# An antibody Fv against a RelE/ParE family toxin from Dietzia

The target, a type II toxin-antitoxin system toxin, or possibly one domain of it: MDVEYATKKLERTCNSSRLLKKEFGAPAGKAVEKRIVQLRTADCMDDLKYVTGKWHEMSGDLKGEWAAHLTPNWRIVVVPVGNDAVQVVRIEDYH

The starting Fv: VH: QVQLVQSGAEVKKPGSSVKVSCKASGGTDDYASIIWVRQAPGQGLEWMGRIIVAFDIANYAQKFQGRVTITADKSTTTAYMELSSLRSEDTAVYYCARRNYDFSSKTTIDWGQGTLVTVSS VL: DIQMTQSPSTLSASVGDRVTITCRASQSIENSLAWYQQKPGKAPKLLIYKASRLESGVPSRFSGSGSGTEFTLTISSLQPDDFATYYCQQYFGPVRTFGQGTKLEIK

Structure prediction before any mutation:
């Protein structure tokens, strides 16, 4: 799928291994790289059910957003854009 | 750049099967999509199907559903297309194509040299 | 599967001409359309994806436009190297479909 970013800061950071490591640390930064390459490789959101990262559609007030695990405390959140694109919305700490 | 080398030309009888191989050299298989396309003599391109190697997911055009199987062997970096119940209309050049993905940018698509399959009685 | 119809089937033009090839989908494919160039005895080459985005290394005289069901490929100033057959391809979902092709002949 084509990968878009909600902000120019996200786009710049997510396209650089150095900035990912600086912003999120080595483990989470590497996980972001893996999740983004999974998104680019998939042809639709349903393809992500076959890969690592526990991709899932969120519920309640966040319905329509999808998340995957980065580390025990961090996740990446995306939203589908049409049938063959996805937007990275945020990378966040969650409990 | 990944180079794709396909297996050699084949002559087949109606009702038999053919299995064409597509080997990648100089690349990795972690995140690759392998596509199979054919072209009958003097005709247009026809999309047959694809496999997402890392996800182990294959999808086929409806015309070939039930006759085509696309597989990949990660250990040999080789993809295969098998077409069964061959007819004279299946005479074509068969192409494989490969797209590798990276987190920071989309790679270009690389094509094999083509494999002529001739089906005649 | 989604059907793709190209026009014209054959197009003759001179060097320096502006040429336009059209492609119509049987249903909306949003902007999930690619254009390929194929020369005799060679594998296809990707020119344009996402209806209008130029693939890396493709000359800027190539451009694409359209969305939904109607799409165009334009060559702004035809060069001798542009003699080829052109195919549109939809990739709306995992199953793809080519148009029947447009043969571009240089006068």
């Amino acid at each position: 799928m084509d990968v878009e970013y909600a902000t120019k800061k996200l786009e710049r950071t997510c396209n650089s291994s150095r900035l990912l490591k600086k912003e999120f640390g080595a483990p989470a930064g590497k996980a972001v790289e893996k999740r983004i390459v999974q998104l680019r490789t998939a042809d639709c959101m349903d393809d992500l059910k076959y890969v690592t990262g526990k991709w899932h559609e969120m519920s309640g007030d966040l319905k329509g957003e999808w998340a995957a695990h980065l580390t025990p405390n961090w996740r990446i959140v995306v939203v589908p854009v049409g049938n063959d694109a996805v937007q990275v919305v945020r990378i966040e700490d969650y409990h | 750049q990944v180079q794709l080398v396909q297996s050699g030309a084949e002559v087949k009888k109606p009702g038999s099967s053919v299995k064409v191989s597509c080997k990648a050299s100089g690349g990795t298989d972690d995140y690759a999509s392998i596509i199979w396309v054919r072209q009958a003599p003097g005709q247009g391109l026809e999309w047959m199907g694809r496999i997402i190697v890392a996800f182990d997911i294959a999808n086929y055009a409806q015309k070939f559903q039930g006759r085509v199987t696309i597989t990949a062997d990660k250990s040999t970096t080789t993809a295969y297309m098998e077409l069964s119940s061959l007819r004279s209309e299946d005479t074509a050049v068969y192409y494989c194509a490969r797209r590798n993905y990276d987190f920071s940018s989309k790679t270009t698509i690389d094509w094999g040299q083509g494999t002529l399959v001739t089906v005649s009685s | 599967d989604i059907q793709m119809t190209q026009s014209p089937s054959t197009l003759s033009a001179s060097v320096g001409d502006r040429v336009t090839i059209t492609c119509r989908a049987s249903q909306s494919i949003e902007n999930s359309l690619a254009w390929y160039q194929q020369k005799p005895g060679k594998a296809p080459k990707l020119l344009i994806y996402k209806a209008s985005r130029l693939e890396s290394g493709v000359p800027s005289r190539f451009s694409g436009s359209g969305s939904g069901t109607e799409f165009t490929l334009t060559i702004s100033s035809l060069q001798p190297d542009d003699f080829a057959t052109y195919y549109c391809q939809q990739y709306f979902g995992p199953v793809r479909t080519f148009g029947q092709g447009t043969k571009l002949e240089i006068k």

Binder residues carry H: or L: for the heavy or light chain, and target residues have no prefix. Numbering is sequential along each chain.

The heavy chain lay across a helix running through Glu33, Val37, Arg40 and Thr41, reaching Asn15 on one side and Asp47 and Tyr50 on the other. Both chains met Asp43, and the light chain covered the loop bearing Asn83 and Asp84.

All structures and changes in binding were computed, not measured. Each design was made from the template, meaning the best design so far.

## The tip of CDR-H3

The first design put lysine in place of H:Phe103 and isoleucine in place of H:Ser105. The phenylalanine had nestled against Cys14 through Ser17, Glu33 and Ile36, its backbone hydrogen-bonded to Arg40, which the serine only grazed. Once these mutations were introduced, the predicted interaction weakened. The pose shifted, and neither new residue held a steady contact. Trading a packed ring for a charge was probably costly, though the isoleucine may have contributed.

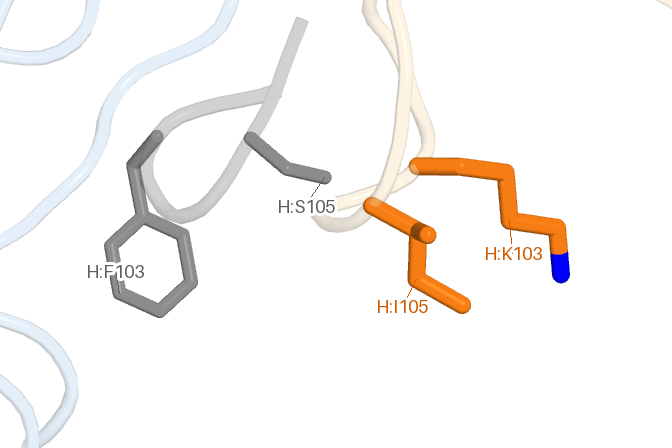
Lysine in place of H:Phe103 and isoleucine in place of H:Ser105, with the old binder laid onto the new pose (old side chains gray, new ones orange, target residues blue, though none is close enough here). Throughout, dashed lines are the polar contacts of just the one model drawn; some don't hold up in repeat predictions, and the text doesn't count them.

Next came asparagine in place of H:Phe103, with histidine in place of L:Phe92, which had rested on Asn83. Predicted affinity turned out about the same, and the template stayed. In a shifted pose, H:Asn103 hydrogen-bonded to Arg40 and L:His92 only brushed Asn83. H:Tyr101 left Thr41 for Met1, and L:Ser32 lost its bond to Asp84. New hydrogen bonds, from H:Ser33 to Asp43 and from H:Ser105 to the Val3 backbone, may have offset the losses.

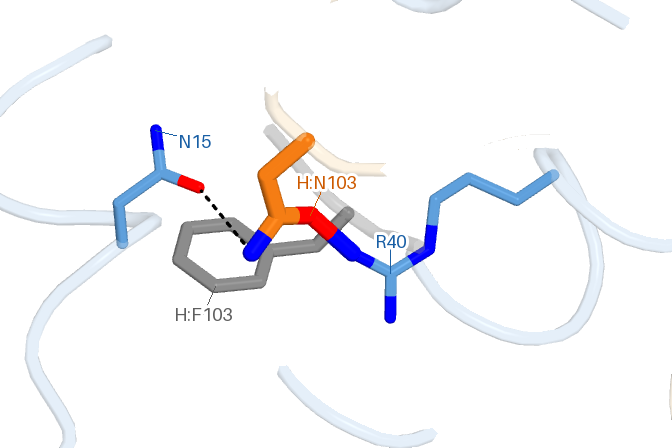
Asparagine in place of H:Phe103 near Asn15 and Arg40, with the old binder laid onto the new pose.

## CDR-L3 and the helix around Arg40

Another design had aspartate in place of L:Arg96, the salt-bridge partner of Asp43. The computed guess was that this left binding essentially unchanged, and it was not kept. The aspartate made no lasting contact. Perhaps the bridge was dispensable because H:Arg50 also paired with Asp43.

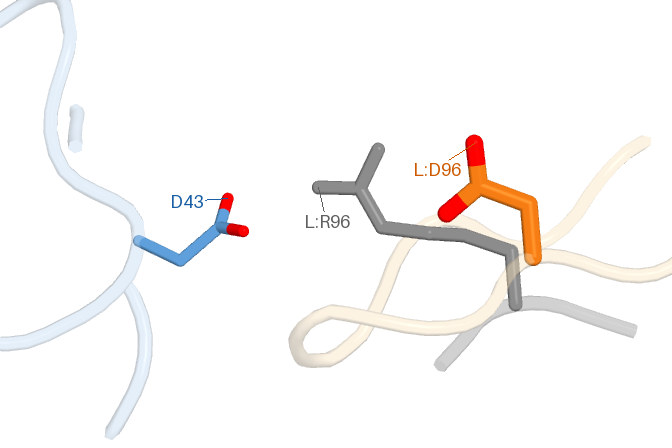
Aspartate in place of L:Arg96, shown with Asp43.

H:Tyr101 lay against Arg40 and Thr41. Consider methionine in its place, which worsened predicted binding. Methionine covered the same residues, and L:Lys50 even gained a salt bridge to Asp2, so the contacts did not explain the result. A flexible side chain may have cost more to hold still.

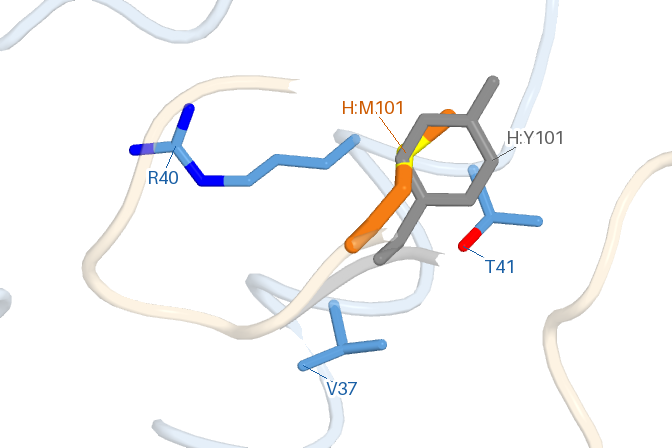
Methionine in place of H:Tyr101, beside Val37, Arg40 and Thr41.

Phenylalanine in place of L:Tyr91 removed the hydroxyl from a residue that just reached Asp84. In the model, this appeared to leave the Fv no better or worse at binding. The ring now sat against Asp84, but a nonpolar face presumably offered a carboxylate little. The template kept its tyrosine.

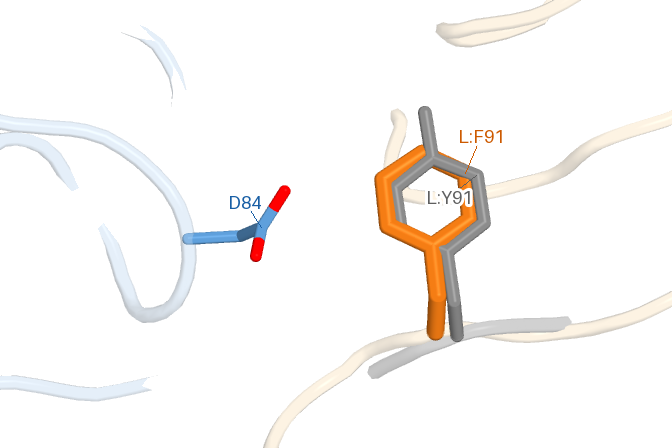
Phenylalanine in place of L:Tyr91, beside Asp84.

Leucine in place of H:Tyr101, over Arg40 and Thr41, was paired with lysine in place of H:Ser104, which had skimmed Asn15 and Arg40. Once both were in, the modelled interaction weakened. Leucine met Val37 and Arg40, and lysine met Asn15. Arg40 gained a salt bridge with H:Asp102 and hydrogen bonds with H:Thr107 and the backbones of H:Lys104 and H:Ser105, but lost its bond to the H:Phe103 backbone. How the loop held Arg40 may have mattered more than the added polar contacts.

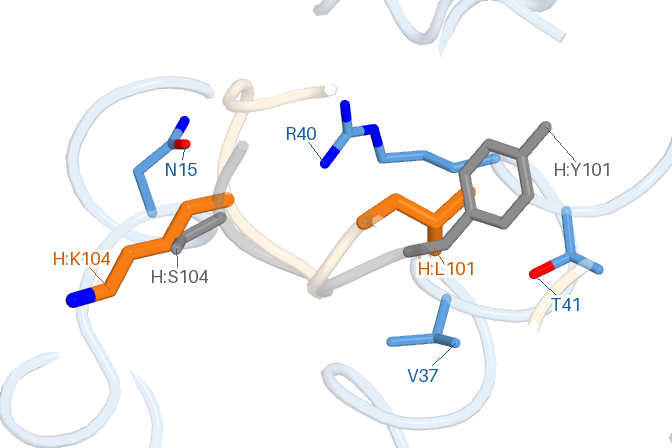
Leucine in place of H:Tyr101 and lysine in place of H:Ser104, with Asn15, Val37, Arg40 and Thr41.

Valine in place of H:Tyr101, on that same helix surface, came with tyrosine in place of L:Phe92, the ring on Asn83. Predicted affinity turned out higher, and this design became the template. Both residues kept their predecessors' partners, while H:Arg99 gained a hydrogen bond to the Arg40 backbone and L:Tyr91 settled against Asp84. Compact valine may have let the loop approach the helix, and tyrosine may have suited the polar surroundings of Asn83, but neither was tested alone.

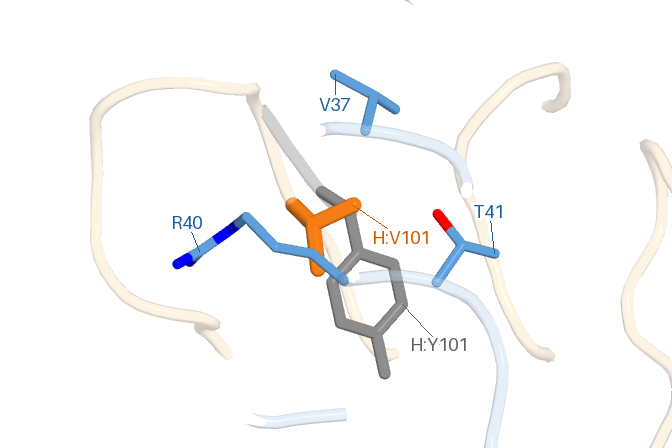
Valine in place of H:Tyr101, beside Val37, Arg40 and Thr41.

The neighbouring position then received threonine in place of H:Asp102, which had made only glancing contact with Val37 and Arg40. The prediction was that this strengthened binding, and it was carried forward. H:Thr102 hydrogen-bonded to Arg40 through its backbone, so I suspect the branched side chain helped by shaping the loop. A negative charge was apparently unnecessary beside this arginine.

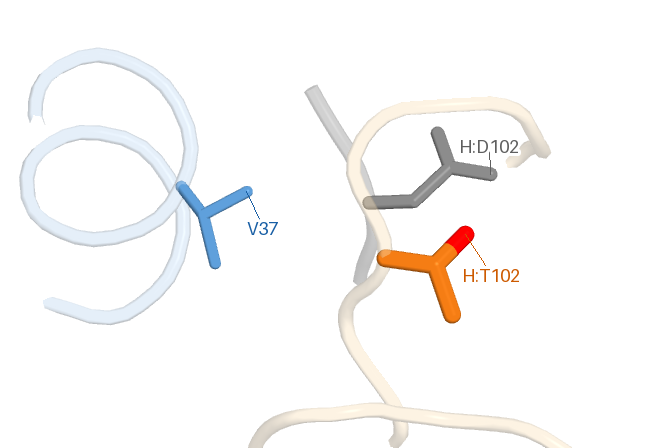
Threonine in place of H:Asp102, near Val37.

## The Asp47–Tyr50 patch and the light-chain edge

In CDR-H2, H:Ile57 leaned on Asp47 and Tyr50. Consider lysine in its place, which lowered the computed affinity. Lysine kept those contacts and added a salt bridge to Asp47, while H:Arg50 lost its packing against Asp43. The new bridge may not have repaid the cost of stripping water from a charged group.

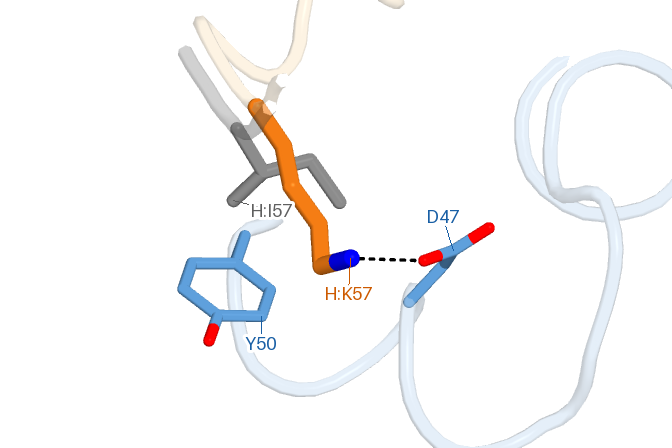
Lysine in place of H:Ile57, with Asp47 and Tyr50.

Phenylalanine in place of H:Ile57, on the same patch, was combined with leucine in place of H:Phe103, whose pocket by now included Leu20 and Val37. In the model, the pair left the Fv worse at binding. H:Phe57 still met Asp47 and Tyr50, but H:Leu103 fell short of Ser17, Leu20 and Val37. The H:Tyr31 backbone gained a bond to Thr41, while the H:Thr102 bond to Arg40, the H:Arg50 packing on Asp43 and a salt bridge from L:Arg53 to Asp2 disappeared. An underfilled pocket was a plausible cause, though the mutations could not be separated.

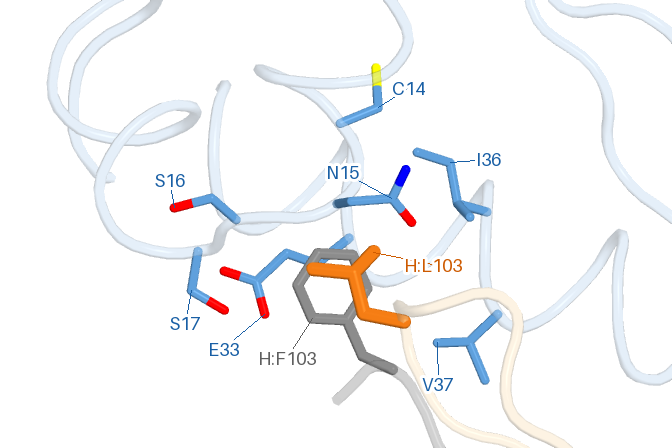
Leucine in place of H:Phe103, among Cys14 through Ser17, Glu33, Ile36 and Val37.

On the light chain, aspartate in place of L:Asn31, which had no stable contact, accompanied phenylalanine in place of L:Tyr92, on Asn83. Once they were introduced, the predicted interaction weakened. The ring stayed on Asn83, but L:Asp31 sat near Asp84, suggesting repulsion. Although H:Val101 picked up Thr41, H:Thr102 let go of Arg40, H:Phe103 of Ser17 and L:Arg53 of Asp2. The missing hydroxyl may also have counted.

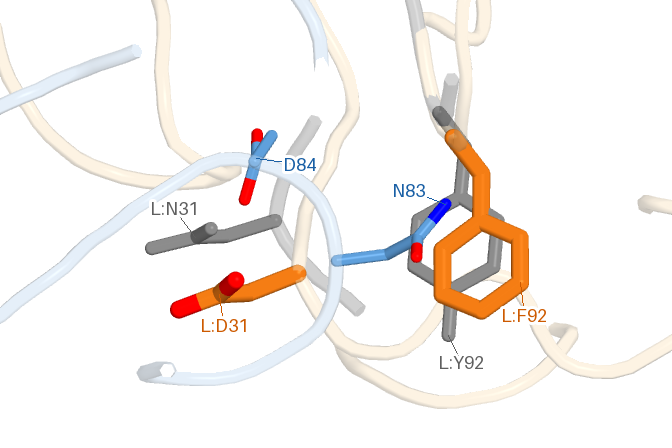
Phenylalanine in place of L:Tyr92 and aspartate in place of L:Asn31, with Asn83 and Asp84.

Alanine in place of L:Gly93 added a methyl group where the loop had lightly touched Asp43 and Asn83. Computed affinity turned out lower. Alanine held no steady contact, H:Val101 gained Thr41, and L:Arg53 lost its bridge to Asp2. The loop may have needed a backbone shape that comes more easily to glycine.

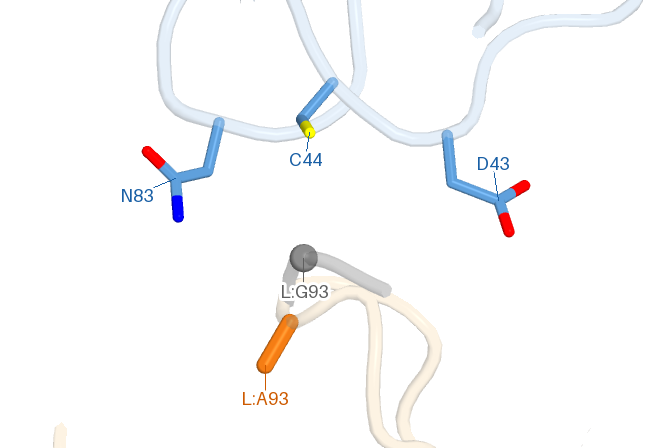
Alanine in place of L:Gly93, near Asp43, Cys44 and Asn83.

Leucine in place of H:Ile57 moved the branch point of the side chain lying on Asp47 and Tyr50. The model's guess was that this strengthened binding, and the mutation joined the template. Leucine touched the same residues, and H:Arg50 lost its packing on Asp43 just as it had with lysine. The contacts thus gave no clear reason, though leucine's shape may have fitted more comfortably.

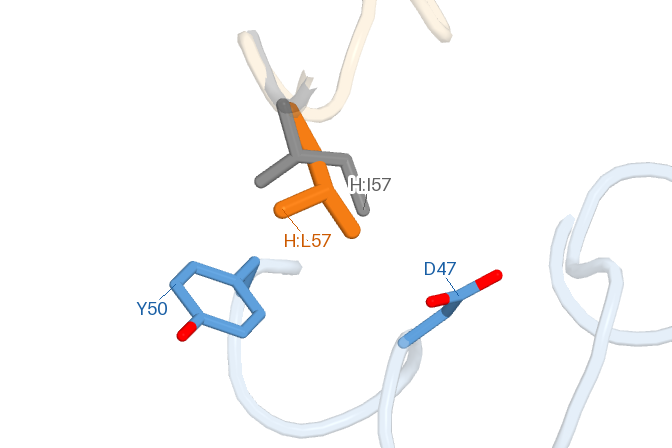
Leucine in place of H:Ile57, with Asp47 and Tyr50.

## The flanks of the heavy-chain loops

H:Ala54 had no regular partner on the target. Consider glycine in its place, which worsened modelled binding. Glycine found no partner either, yet contacts changed elsewhere. At Asp43, H:Arg50 regained packing, H:Arg99 formed a salt bridge and L:Arg96 lost packing. Arg40 traded the backbone of H:Thr102 for that of H:Ser104, and H:Phe103 slipped off Ser17. Extra flexibility beside H:Phe55, which lay broadly on the target, may have unsettled the fit.

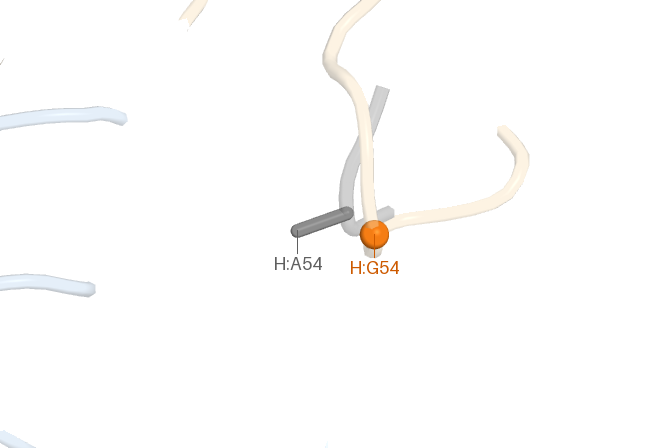
Glycine in place of H:Ala54, with no target residue close enough to draw.

Glycine in place of H:Asp56 and leucine in place of H:Ser104 also changed residues that lacked steady contacts in the template. In the model, they appeared to leave the Fv worse at binding. H:Gly56 stayed clear of the target, H:Leu104 reached Asn15, and H:Thr102 again lost its bond to Arg40. Either a looser CDR-H2 or a bulkier CDR-H3 could have been responsible.

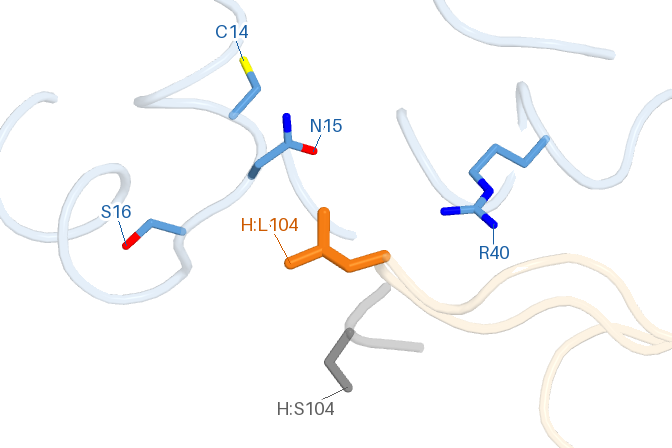
Leucine in place of H:Ser104, with Cys14, Asn15, Ser16 and Arg40.

## The whole interface

The best design overall was predicted to bind far better than the start. It carried leucine in place of H:Ile57, valine in place of H:Tyr101, threonine in place of H:Asp102 and tyrosine in place of L:Phe92.

Its sequence: VH: QVQLVQSGAEVKKPGSSVKVSCKASGGTDDYASIIWVRQAPGQGLEWMGRIIVAFDLANYAQKFQGRVTITADKSTTTAYMELSSLRSEDTAVYYCARRNVTFSSKTTIDWGQGTLVTVSS VL: DIQMTQSPSTLSASVGDRVTITCRASQSIENSLAWYQQKPGKAPKLLIYKASRLESGVPSRFSGSGSGTEFTLTISSLQPDDFATYYCQQYYGPVRTFGQGTKLEIK

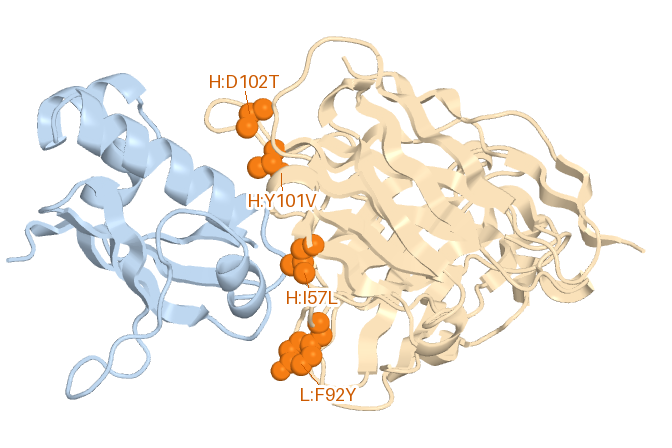
The final complex, with the target pale blue, the binder pale orange and the side chains that differ from the start as orange spheres.

The predictions favored a CDR-H3 that held Arg40 through backbone hydrogen bonds, with threonine at H:102 and H:Arg99 reaching the backbone of Arg40 and Thr41. They favored a large aromatic at H:103, between Cys14–Leu20 and Glu33–Val37; asparagine drew level only with a second mutation and a different pose. Compact valine at H:101 and tyrosine at L:92 were favored as a pair, and uncharged, aliphatic leucine at H:57 over Asp47 and Tyr50.

Around these, the aromatic H:Tyr31 and H:Phe55 covered the surface near Thr41, while H:Arg50 and L:Lys50 answered the acidic Asp43, Asp47 and Asp84, although none of these binder residues was varied.

The predictions argued against lysine at H:57, methionine at H:101, glycine at H:54 and alanine at L:93. Less certainly, since they came with other mutations, they disfavored lysine or leucine at H:103, large side chains at H:104 and an acid near Asp84. On the whole, they appeared to reward fit and loop shape more than extra salt bridges.